The target is a phage ABA sandwich domain-containing protein: MNDQQLLELAAKAASMDPPFDKNGVFSAWVGTVEHGHWWDPLNDDGDALRLAVQLDLLIYSYSAEQKCVAKWFAEGFVVEYWHWNQSQGQGAAMRRAIVRAAAEIGKATP

The starting binder is an antibody Fv: VH: QVQLQESGPGLVKPSETLSLTCTVSGFSISYYFWHWVRQAPGKGLEWLGVIDDRELISYNTPFTSRLTISVDTSKNQFSLKLSSVTAADTAVYYCAREEEGAFGHWGQGTLVTVSS VL: EIVLTQSPDFQSVTPKEKVTITCRASQSVDYYVHWYQQKPDQSPKLLIKHTSELESGIPSRFSGSGSGTDFTLTINSLEAEDAATYYCQQGYSSPWTFGQGTKLEIK

Co-folded model of the target and the binder:
Amino acid sequence: MNDQQLLELAAKAASMDPPFDKNGVFSAWVGTVEHGHWWDPLNDDGDALRLAVQLDLLIYSYSAEQKCVAKWFAEGFVVEYWHWNQSQGQGAAMRRAIVRAAAEIGKATP
Amino acid sequence: QVQLQESGPGLVKPSETLSLTCTVSGFSISYYFWHWVRQAPGKGLEWLGVIDDRELISYNTPFTSRLTISVDTSKNQFSLKLSSVTAADTAVYYCAREEEGAFGHWGQGTLVTVSS
Amino acid sequence: EIVLTQSPDFQSVTPKEKVTITCRASQSVDYYVHWYQQKPDQSPKLLIKHTSELESGIPSRFSGSGSGTDFTLTINSLEAEDAATYYCQQGYSSPWTFGQGTKLEIK
Repeated sequence: MNDQQLLELAAKAASMDPPFDKNGVFSAWVGTVEHGHWWDPLNDDGDALRLAVQLDLLIYSYSAEQKCVAKWFAEGFVVEYWHWNQSQGQGAAMRRAIVRAAAEIGKATP
Repeated sequence: QVQLQESGPGLVKPSETLSLTCTVSGFSISYYFWHWVRQAPGKGLEWLGVIDDRELISYNTPFTSRLTISVDTSKNQFSLKLSSVTAADTAVYYCAREEEGAFGHWGQGTLVTVSS
Repeated sequence: EIVLTQSPDFQSVTPKEKVTITCRASQSVDYYVHWYQQKPDQSPKLLIKHTSELESGIPSRFSGSGSGTDFTLTINSLEAEDAATYYCQQGYSSPWTFGQGTKLEIK
């Protein structure tokens, strides 16, 4: 699943408008015209935290094993690692775990 | 130096509960994900479930109504209970420690036969 | 649930030849695929983690590659002791799953 597909499902879980239009162009503005921003939970800590809070995710950090977990109330959880592939920091791994968990909720939403 | 050892009855009657314990030595059970995996004679590996000391639990879908995995950190052990067993549950049962998403340490396995 | 399908199920191979085993996932598992070797009456042994990272103590004739949905285990020059059953496993999300296995025999 690519990042666009993850974000579409995460937005569905959060009851947001789809973040991409029919041509794949990013269009997810949140807030007012003057005091908003582009919704970006993969790259913005605030958007990731608000998503996790809205969906009641349980968040775990396992620093000694360089992993983090996002769990929702249904059976299952997702795991992300940092420093393993040398392209992710700890914060990026947590944001990605949150978005992946939200996407799993979105898949299960009728 | 991490060692895992499965223990429990090797023979279980149909409809009863299969109960196994994995004893971990050389390392604390805290901080890791601990798994149960089984293998029916002549068949492939089947993942059963995972637990850690923070109550993260997941079971494989066919077992959600029959399987209970638990942890006892004071004894450095984790356990499996599988209820209402049939001959199809005859298998070698392994415990394993997850390491960076992979199973790097396994117990020796214990055969459990379900038979009258 | 993420289904892993290995190919082939069985292969009889001449020593010194190159062996390739594939693992296809029903959806993307990023790089979270691991490979195990299991000999008769033994526990599985981790060979490769995270697609391509060779586990300590494993001979360099073993290698792994792939990403997303398509993964490969390669044995570049088969040795007699490599006769075993090989499994892929995904660690991307619960429930964790294994491929059905590939049995290698020596001719």

The site centres on target strands carrying Tyr60, Tyr62, Val69, Phe77, Val79 and Tyr81. Charged residues such as Lys67, Glu75 and Arg100 accompany this aromatic, greasy surface. Antibody residues are marked HC (heavy chain) or LC (light chain) and numbered sequentially along each chain, while unmarked residues belong to the target. Every structure, gain, loss and neutral result here is a computational estimate, not a measurement.

Each round is compared with the reference, the best design so far.

## Round 1: LC Y32H

Problem: Can histidine stand in for LC Tyr32?

Solution: LC Y32H leaves predicted binding about unchanged and is not kept. The tyrosine hydrogen-bonds to Glu80 and rests against Tyr81, whereas histidine finds no lasting partner. Contacts elsewhere shift both ways, and new HC backbone bonds to Glu65 and Tyr81 may offset the losses.

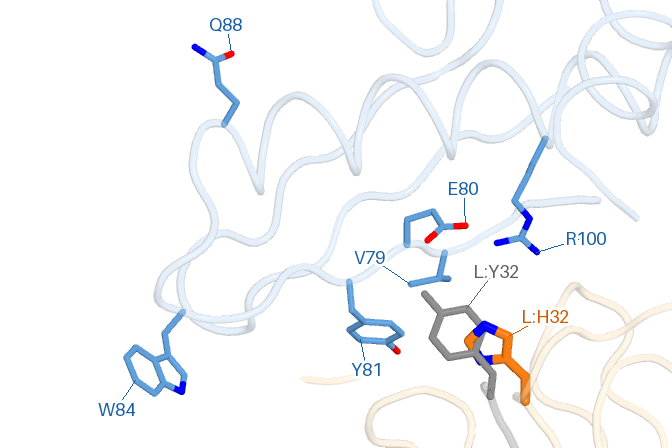
LC Y32H near Glu80 and Tyr81, with the old side chain gray, the new one orange and target residues blue. The close-ups each come from a single predicted structure, whose polar contacts are dashed; some don't hold up in repeat predictions, and the text doesn't count them.

## Round 2: LC S28E

Problem: What does a longer, acidic side chain do at LC Ser28?

Solution: The modelled interaction holds level with LC S28E, so the reference stays. Serine only grazes Met1, while glutamate lies against it and hydrogen-bonds to its backbone. Losses elsewhere, including the salt bridge from HC Glu98 to Lys67, may cancel that gain.

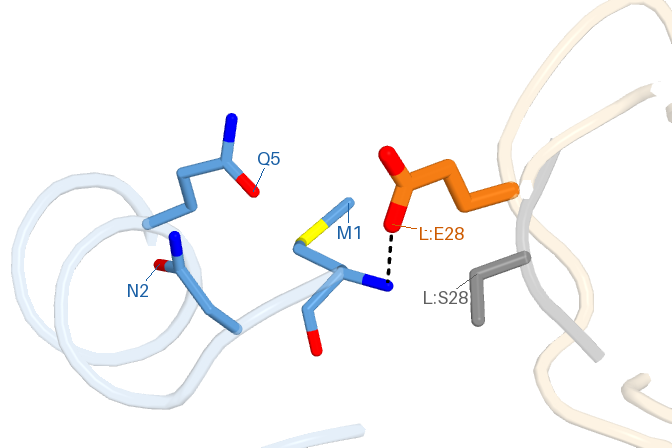
LC S28E beside Met1, Asn2 and Gln5.

## Round 3: HC R54N/E98M

Problem: What if two charged HC residues become neutral?

Solution: Predicted binding is reduced by HC R54N/E98M. In the reference, HC Arg54 lies along Tyr60 and Tyr62 and bonds to the Ser61 backbone, while HC Glu98 pairs with Lys67 and bonds to Tyr81. The variant cannot be placed reliably, so the loss of these contacts is only a possible cause.

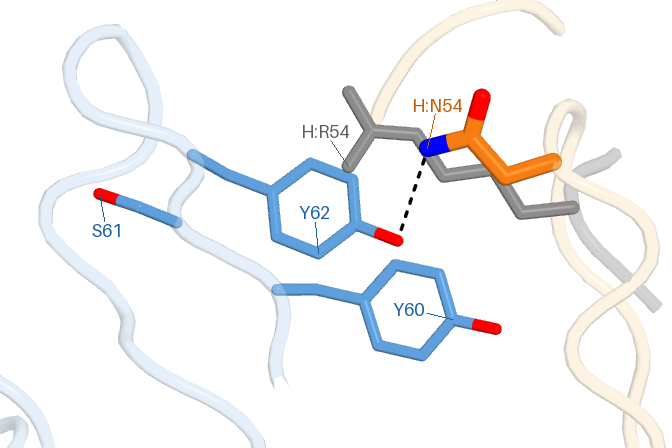
HC R54N with Tyr60, Ser61 and Tyr62.

## Round 4: LC Y32I

Problem: How does a branched hydrocarbon fare in place of LC Tyr32?

Solution: By the model, LC Y32I is about as likely to bind, and it is set aside. Isoleucine gives up Glu80 and Tyr81 and merely brushes Val79, while the HC Glu100 backbone gains a bond to Glu65. As in round 1, the tyrosine's contacts appear dispensable.

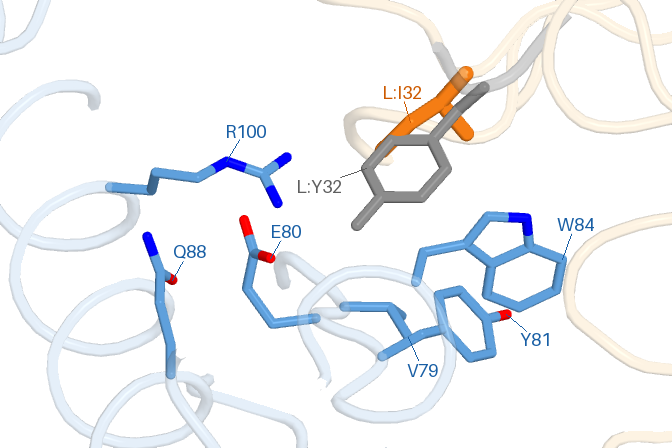
LC Y32I near Val79, Glu80 and Tyr81.

## Round 5: HC D52V/S58K

Problem: Do valine and lysine suit the second HC binding loop?

Solution: With HC D52V/S58K, the modelled interaction gets weaker. HC Asp52 normally hydrogen-bonds to Tyr62, and HC Ser58 sits against Phe77. Valine's side chain cannot make that bond and lysine may be too long, but the variant's placement is too uncertain to tell.

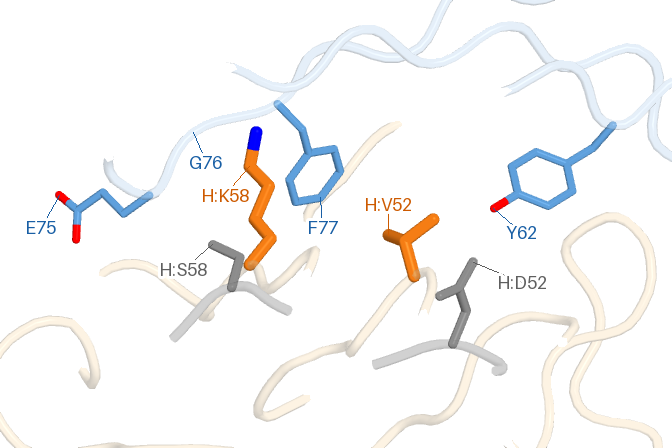
HC D52V/S58K with Tyr62, Glu75 and Phe77.

## Round 6: HC I57T and LC Y31R

Problem: What comes of more polar side chains at the rim?

Solution: HC I57T with LC Y31R makes little difference to predicted binding, and neither is kept. HC Thr57 skims Lys71 and Glu75 as isoleucine does, adding Phe77. LC Arg31 trades a faint touch on Trp84 for one on Tyr81. Such glancing contacts probably contribute little.

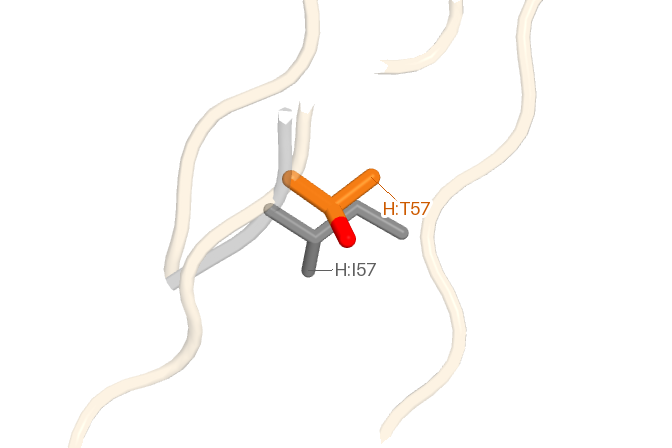
HC I57T, with no target residue close enough to draw.

## Round 7: LC Y92D/S94R

Problem: How does the third LC binding loop respond to added charges?

Solution: The model finds LC Y92D/S94R less likely to bind. LC Tyr92 leans on and hydrogen-bonds to Arg100, while LC Ser94 pairs backbone to backbone with Phe77. Aspartate might seem a natural partner for Arg100, but no trustworthy arrangement emerges. The new arginine may crowd the backbone pairing.

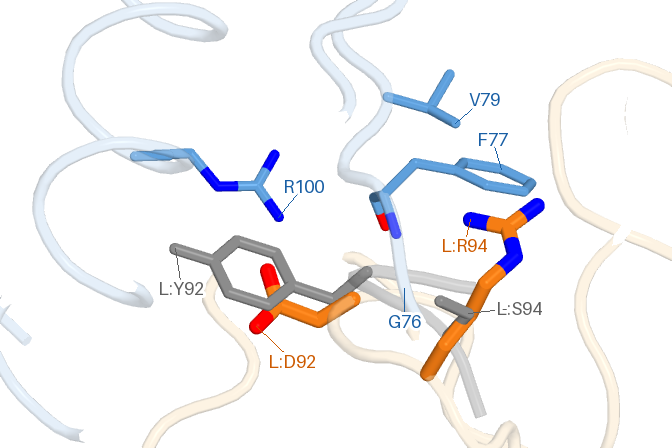
LC Y92D/S94R laid onto the reference pose, near Phe77 and Arg100.

## Round 8: HC V50I and LC W96Y

Problem: What happens when one neighbour of Phe77 grows and another shrinks?

Solution: Predicted binding is improved by HC V50I with LC W96Y, and both enter the reference. Each position still contacts Phe77, but LC Tyr96 lacks tryptophan's reach to Val79. HC Phe33 now meets Val79, and HC Trp47 meets Phe77 as HC Leu56 leaves it. The hydrophobic cluster plausibly fits better, though neither mutation can be credited alone.

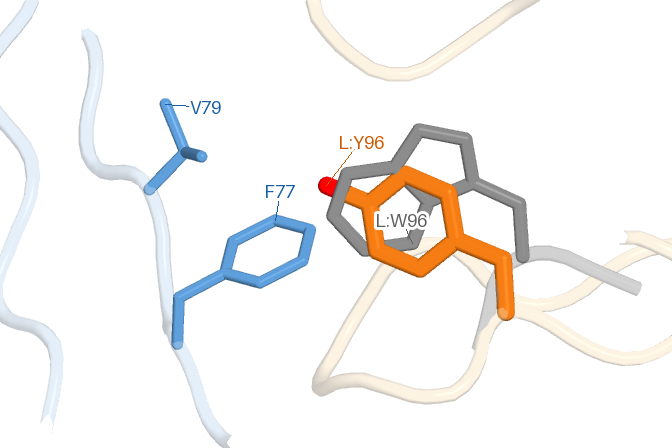
LC W96Y with Phe77 and Val79.

## Round 9: LC S93V/S94R

Problem: Can two adjacent LC serines take larger side chains?

Solution: LC S93V/S94R makes the modelled interaction much weaker, with no dependable placement. In the reference, LC Ser93 touches the target only lightly, but LC Ser94 nestles against Gly76 and Phe77 and bonds to the Glu75 and Phe77 backbones. LC S94R, shared with round 7, is the natural suspect, although it is never tested alone.

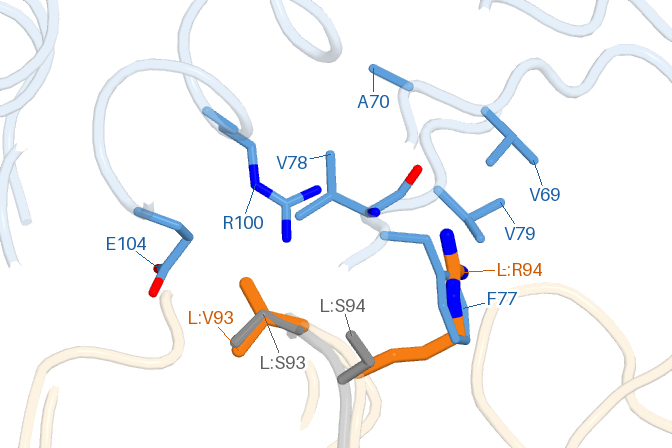
LC S93V/S94R laid onto the reference pose, near Phe77, Val78 and Glu104.

## Round 10: HC S58D and LC Y31E

Problem: What does an extra acid on each chain do?

Solution: HC S58D with LC Y31E reduces predicted binding. HC Asp58 stays against Phe77 and gains a salt bridge to Lys71, but loses serine's hydrogen bonds to Glu75. HC Tyr59 and LC Ser94 lose theirs to Glu75 too, perhaps through repulsion between the acids. LC Glu31 also gives up tyrosine's contact with Trp84, so either mutation could be responsible.

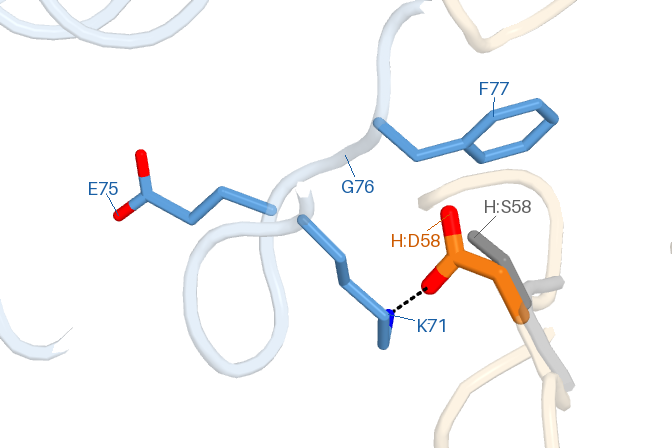
HC S58D among Lys71, Glu75 and Phe77.

## Round 11: LC Q27W

Problem: Does a large aromatic ring suit the place of LC Gln27?

Solution: The modelled interaction gets stronger with LC Q27W, which is carried forward. Glutamine touches and hydrogen-bonds to Lys107. Tryptophan drops the bond but stays against Lys107 and reaches Met1 and Leu9. Covering these nonpolar side chains probably outweighs the lost bond.

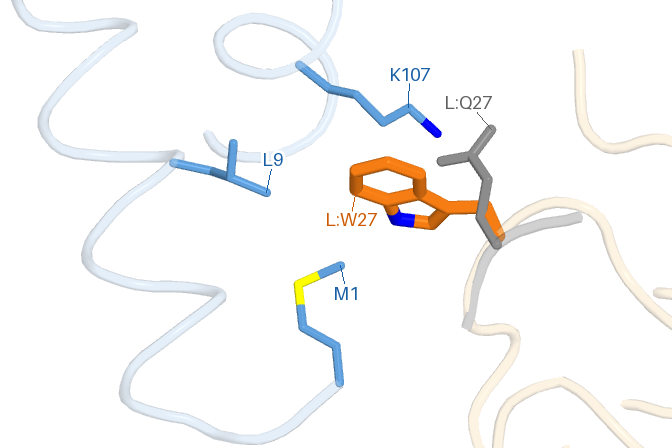
LC Q27W with Met1, Leu9 and Lys107.

## Round 12: HC Y31G/E98D

Problem: What follows from removing one HC side chain and shortening another?

Solution: HC Y31G/E98D is more likely to bind, by the model, and becomes the reference. HC Tyr31 rests against Glu65, whereas glycine makes a backbone hydrogen bond to Lys67. HC Asp98 only grazes Tyr81, to which glutamate bonds. Glycine's flexibility may let its loop settle, but the contacts do not clearly explain the pair's gain.

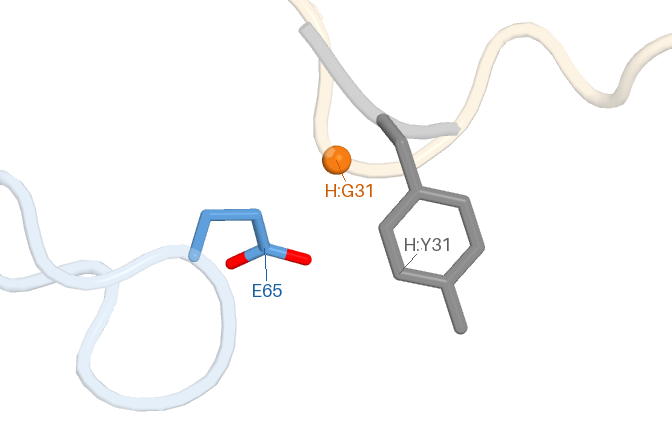
HC Y31G beside Glu65.

## Round 13: HC F33A

Problem: What if HC Phe33 is trimmed to alanine?

Solution: Predicted binding is sharply reduced by HC F33A. The ring spans Tyr62, Lys67, Val69 and Val79, while alanine scarcely reaches Lys67. Hydrogen bonds elsewhere to Lys67, Glu75 and Glu104 also vanish, suggesting that the ring steadies the wider interface.

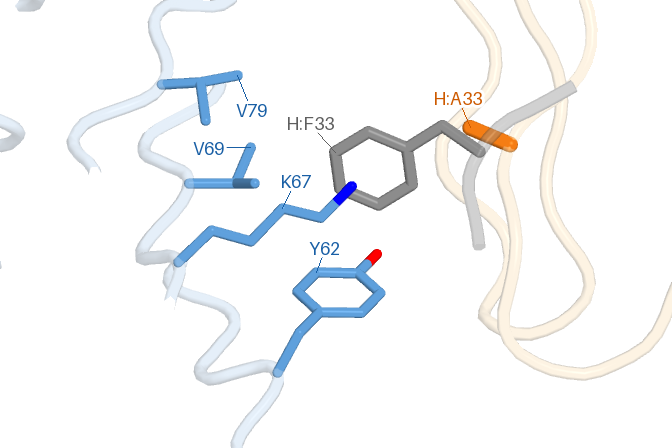
HC F33A with Tyr62, Lys67, Val69 and Val79.

## Round 14: LC V33L

Problem: Does lengthening LC Val33 to leucine matter?

Solution: Predicted binding is essentially unchanged with LC V33L, so valine stays. Neither residue holds a contact with the target. LC Ser28 no longer rests against Met1 and LC Ser93 loses its bond to Glu104, apparently at little cost.

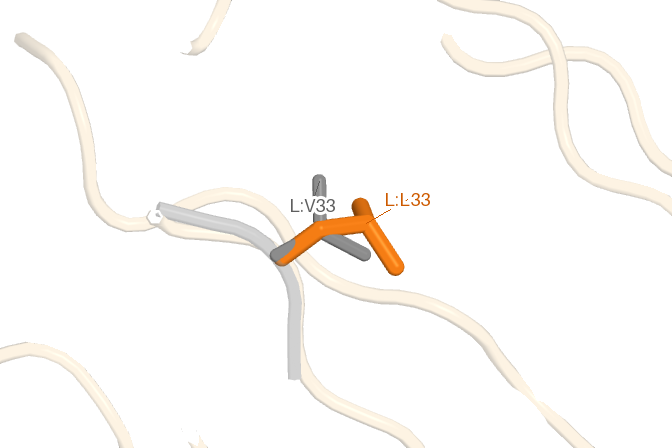
LC V33L, with no target residue near enough to show.

## Round 15: HC I50A and LC Y32E

Problem: How does a smaller HC side chain combine with an acidic LC one?

Solution: HC I50A with LC Y32E is far less likely to bind, by the model. In the reference, HC Ile50 meets Phe77 and LC Tyr32 now meets Trp84, but neither replacement holds any contact. HC Phe33 shifts to Phe77, abandoning Tyr62, Lys67 and Val79. A gap in the hydrophobic cluster is a plausible cause, though the new acid near Glu80 may contribute.

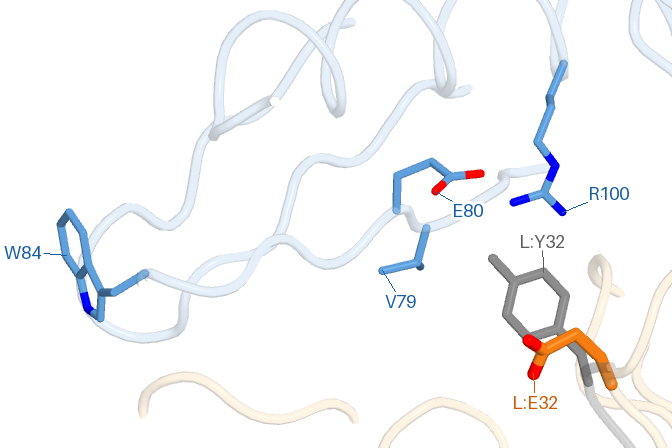
LC Y32E near Glu80, Trp84 and Arg100.

## What this target wants

The best design carries HC Y31G/V50I/E98D and LC Q27W/W96Y: VH: QVQLQESGPGLVKPSETLSLTCTVSGFSISGYFWHWVRQAPGKGLEWLGIIDDRELISYNTPFTSRLTISVDTSKNQFSLKLSSVTAADTAVYYCARDEEGAFGHWGQGTLVTVSS VL: EIVLTQSPDFQSVTPKEKVTITCRASWSVDYYVHWYQQKPDQSPKLLIKHTSELESGIPSRFSGSGSGTDFTLTINSLEAEDAATYYCQQGYSSPYTFGQGTKLEIK

Its predicted binding is greatly improved over the start, with moderate confidence in the modelled interface.

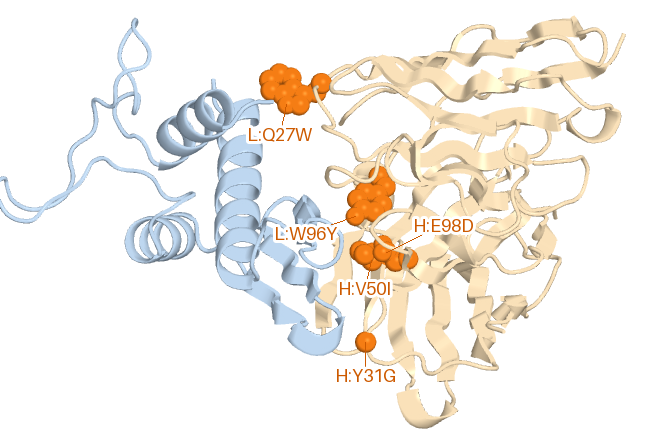
The final complex, with the target pale blue, the binder pale orange and side chains that differ from the start as orange spheres.

The predictions favor a well-filled hydrophobic centre: aromatic HC Phe33 across Tyr62, Val69 and Val79, with HC Trp47, HC Ile50 and LC Tyr96 around Phe77. At the edge, they favor the large ring of LC Trp27 against Met1 and Lys107, and they prefer the smaller HC Gly31 and HC Asp98 as a pair.

On the evidence of paired mutations, they also favor small, polar HC Ser58 and LC Ser94 along the backbone from Glu75 to Phe77, hydrogen-bonding HC Asp52 and HC Arg54 beside Tyr62, and LC Tyr92 against Arg100. LC Tyr32 is more negotiable, at least toward histidine or isoleucine in the starting design. The changes to avoid, by the model, are hollowing out the hydrophobic centre and putting bulk or charge on those two serines, even when a salt bridge is on offer.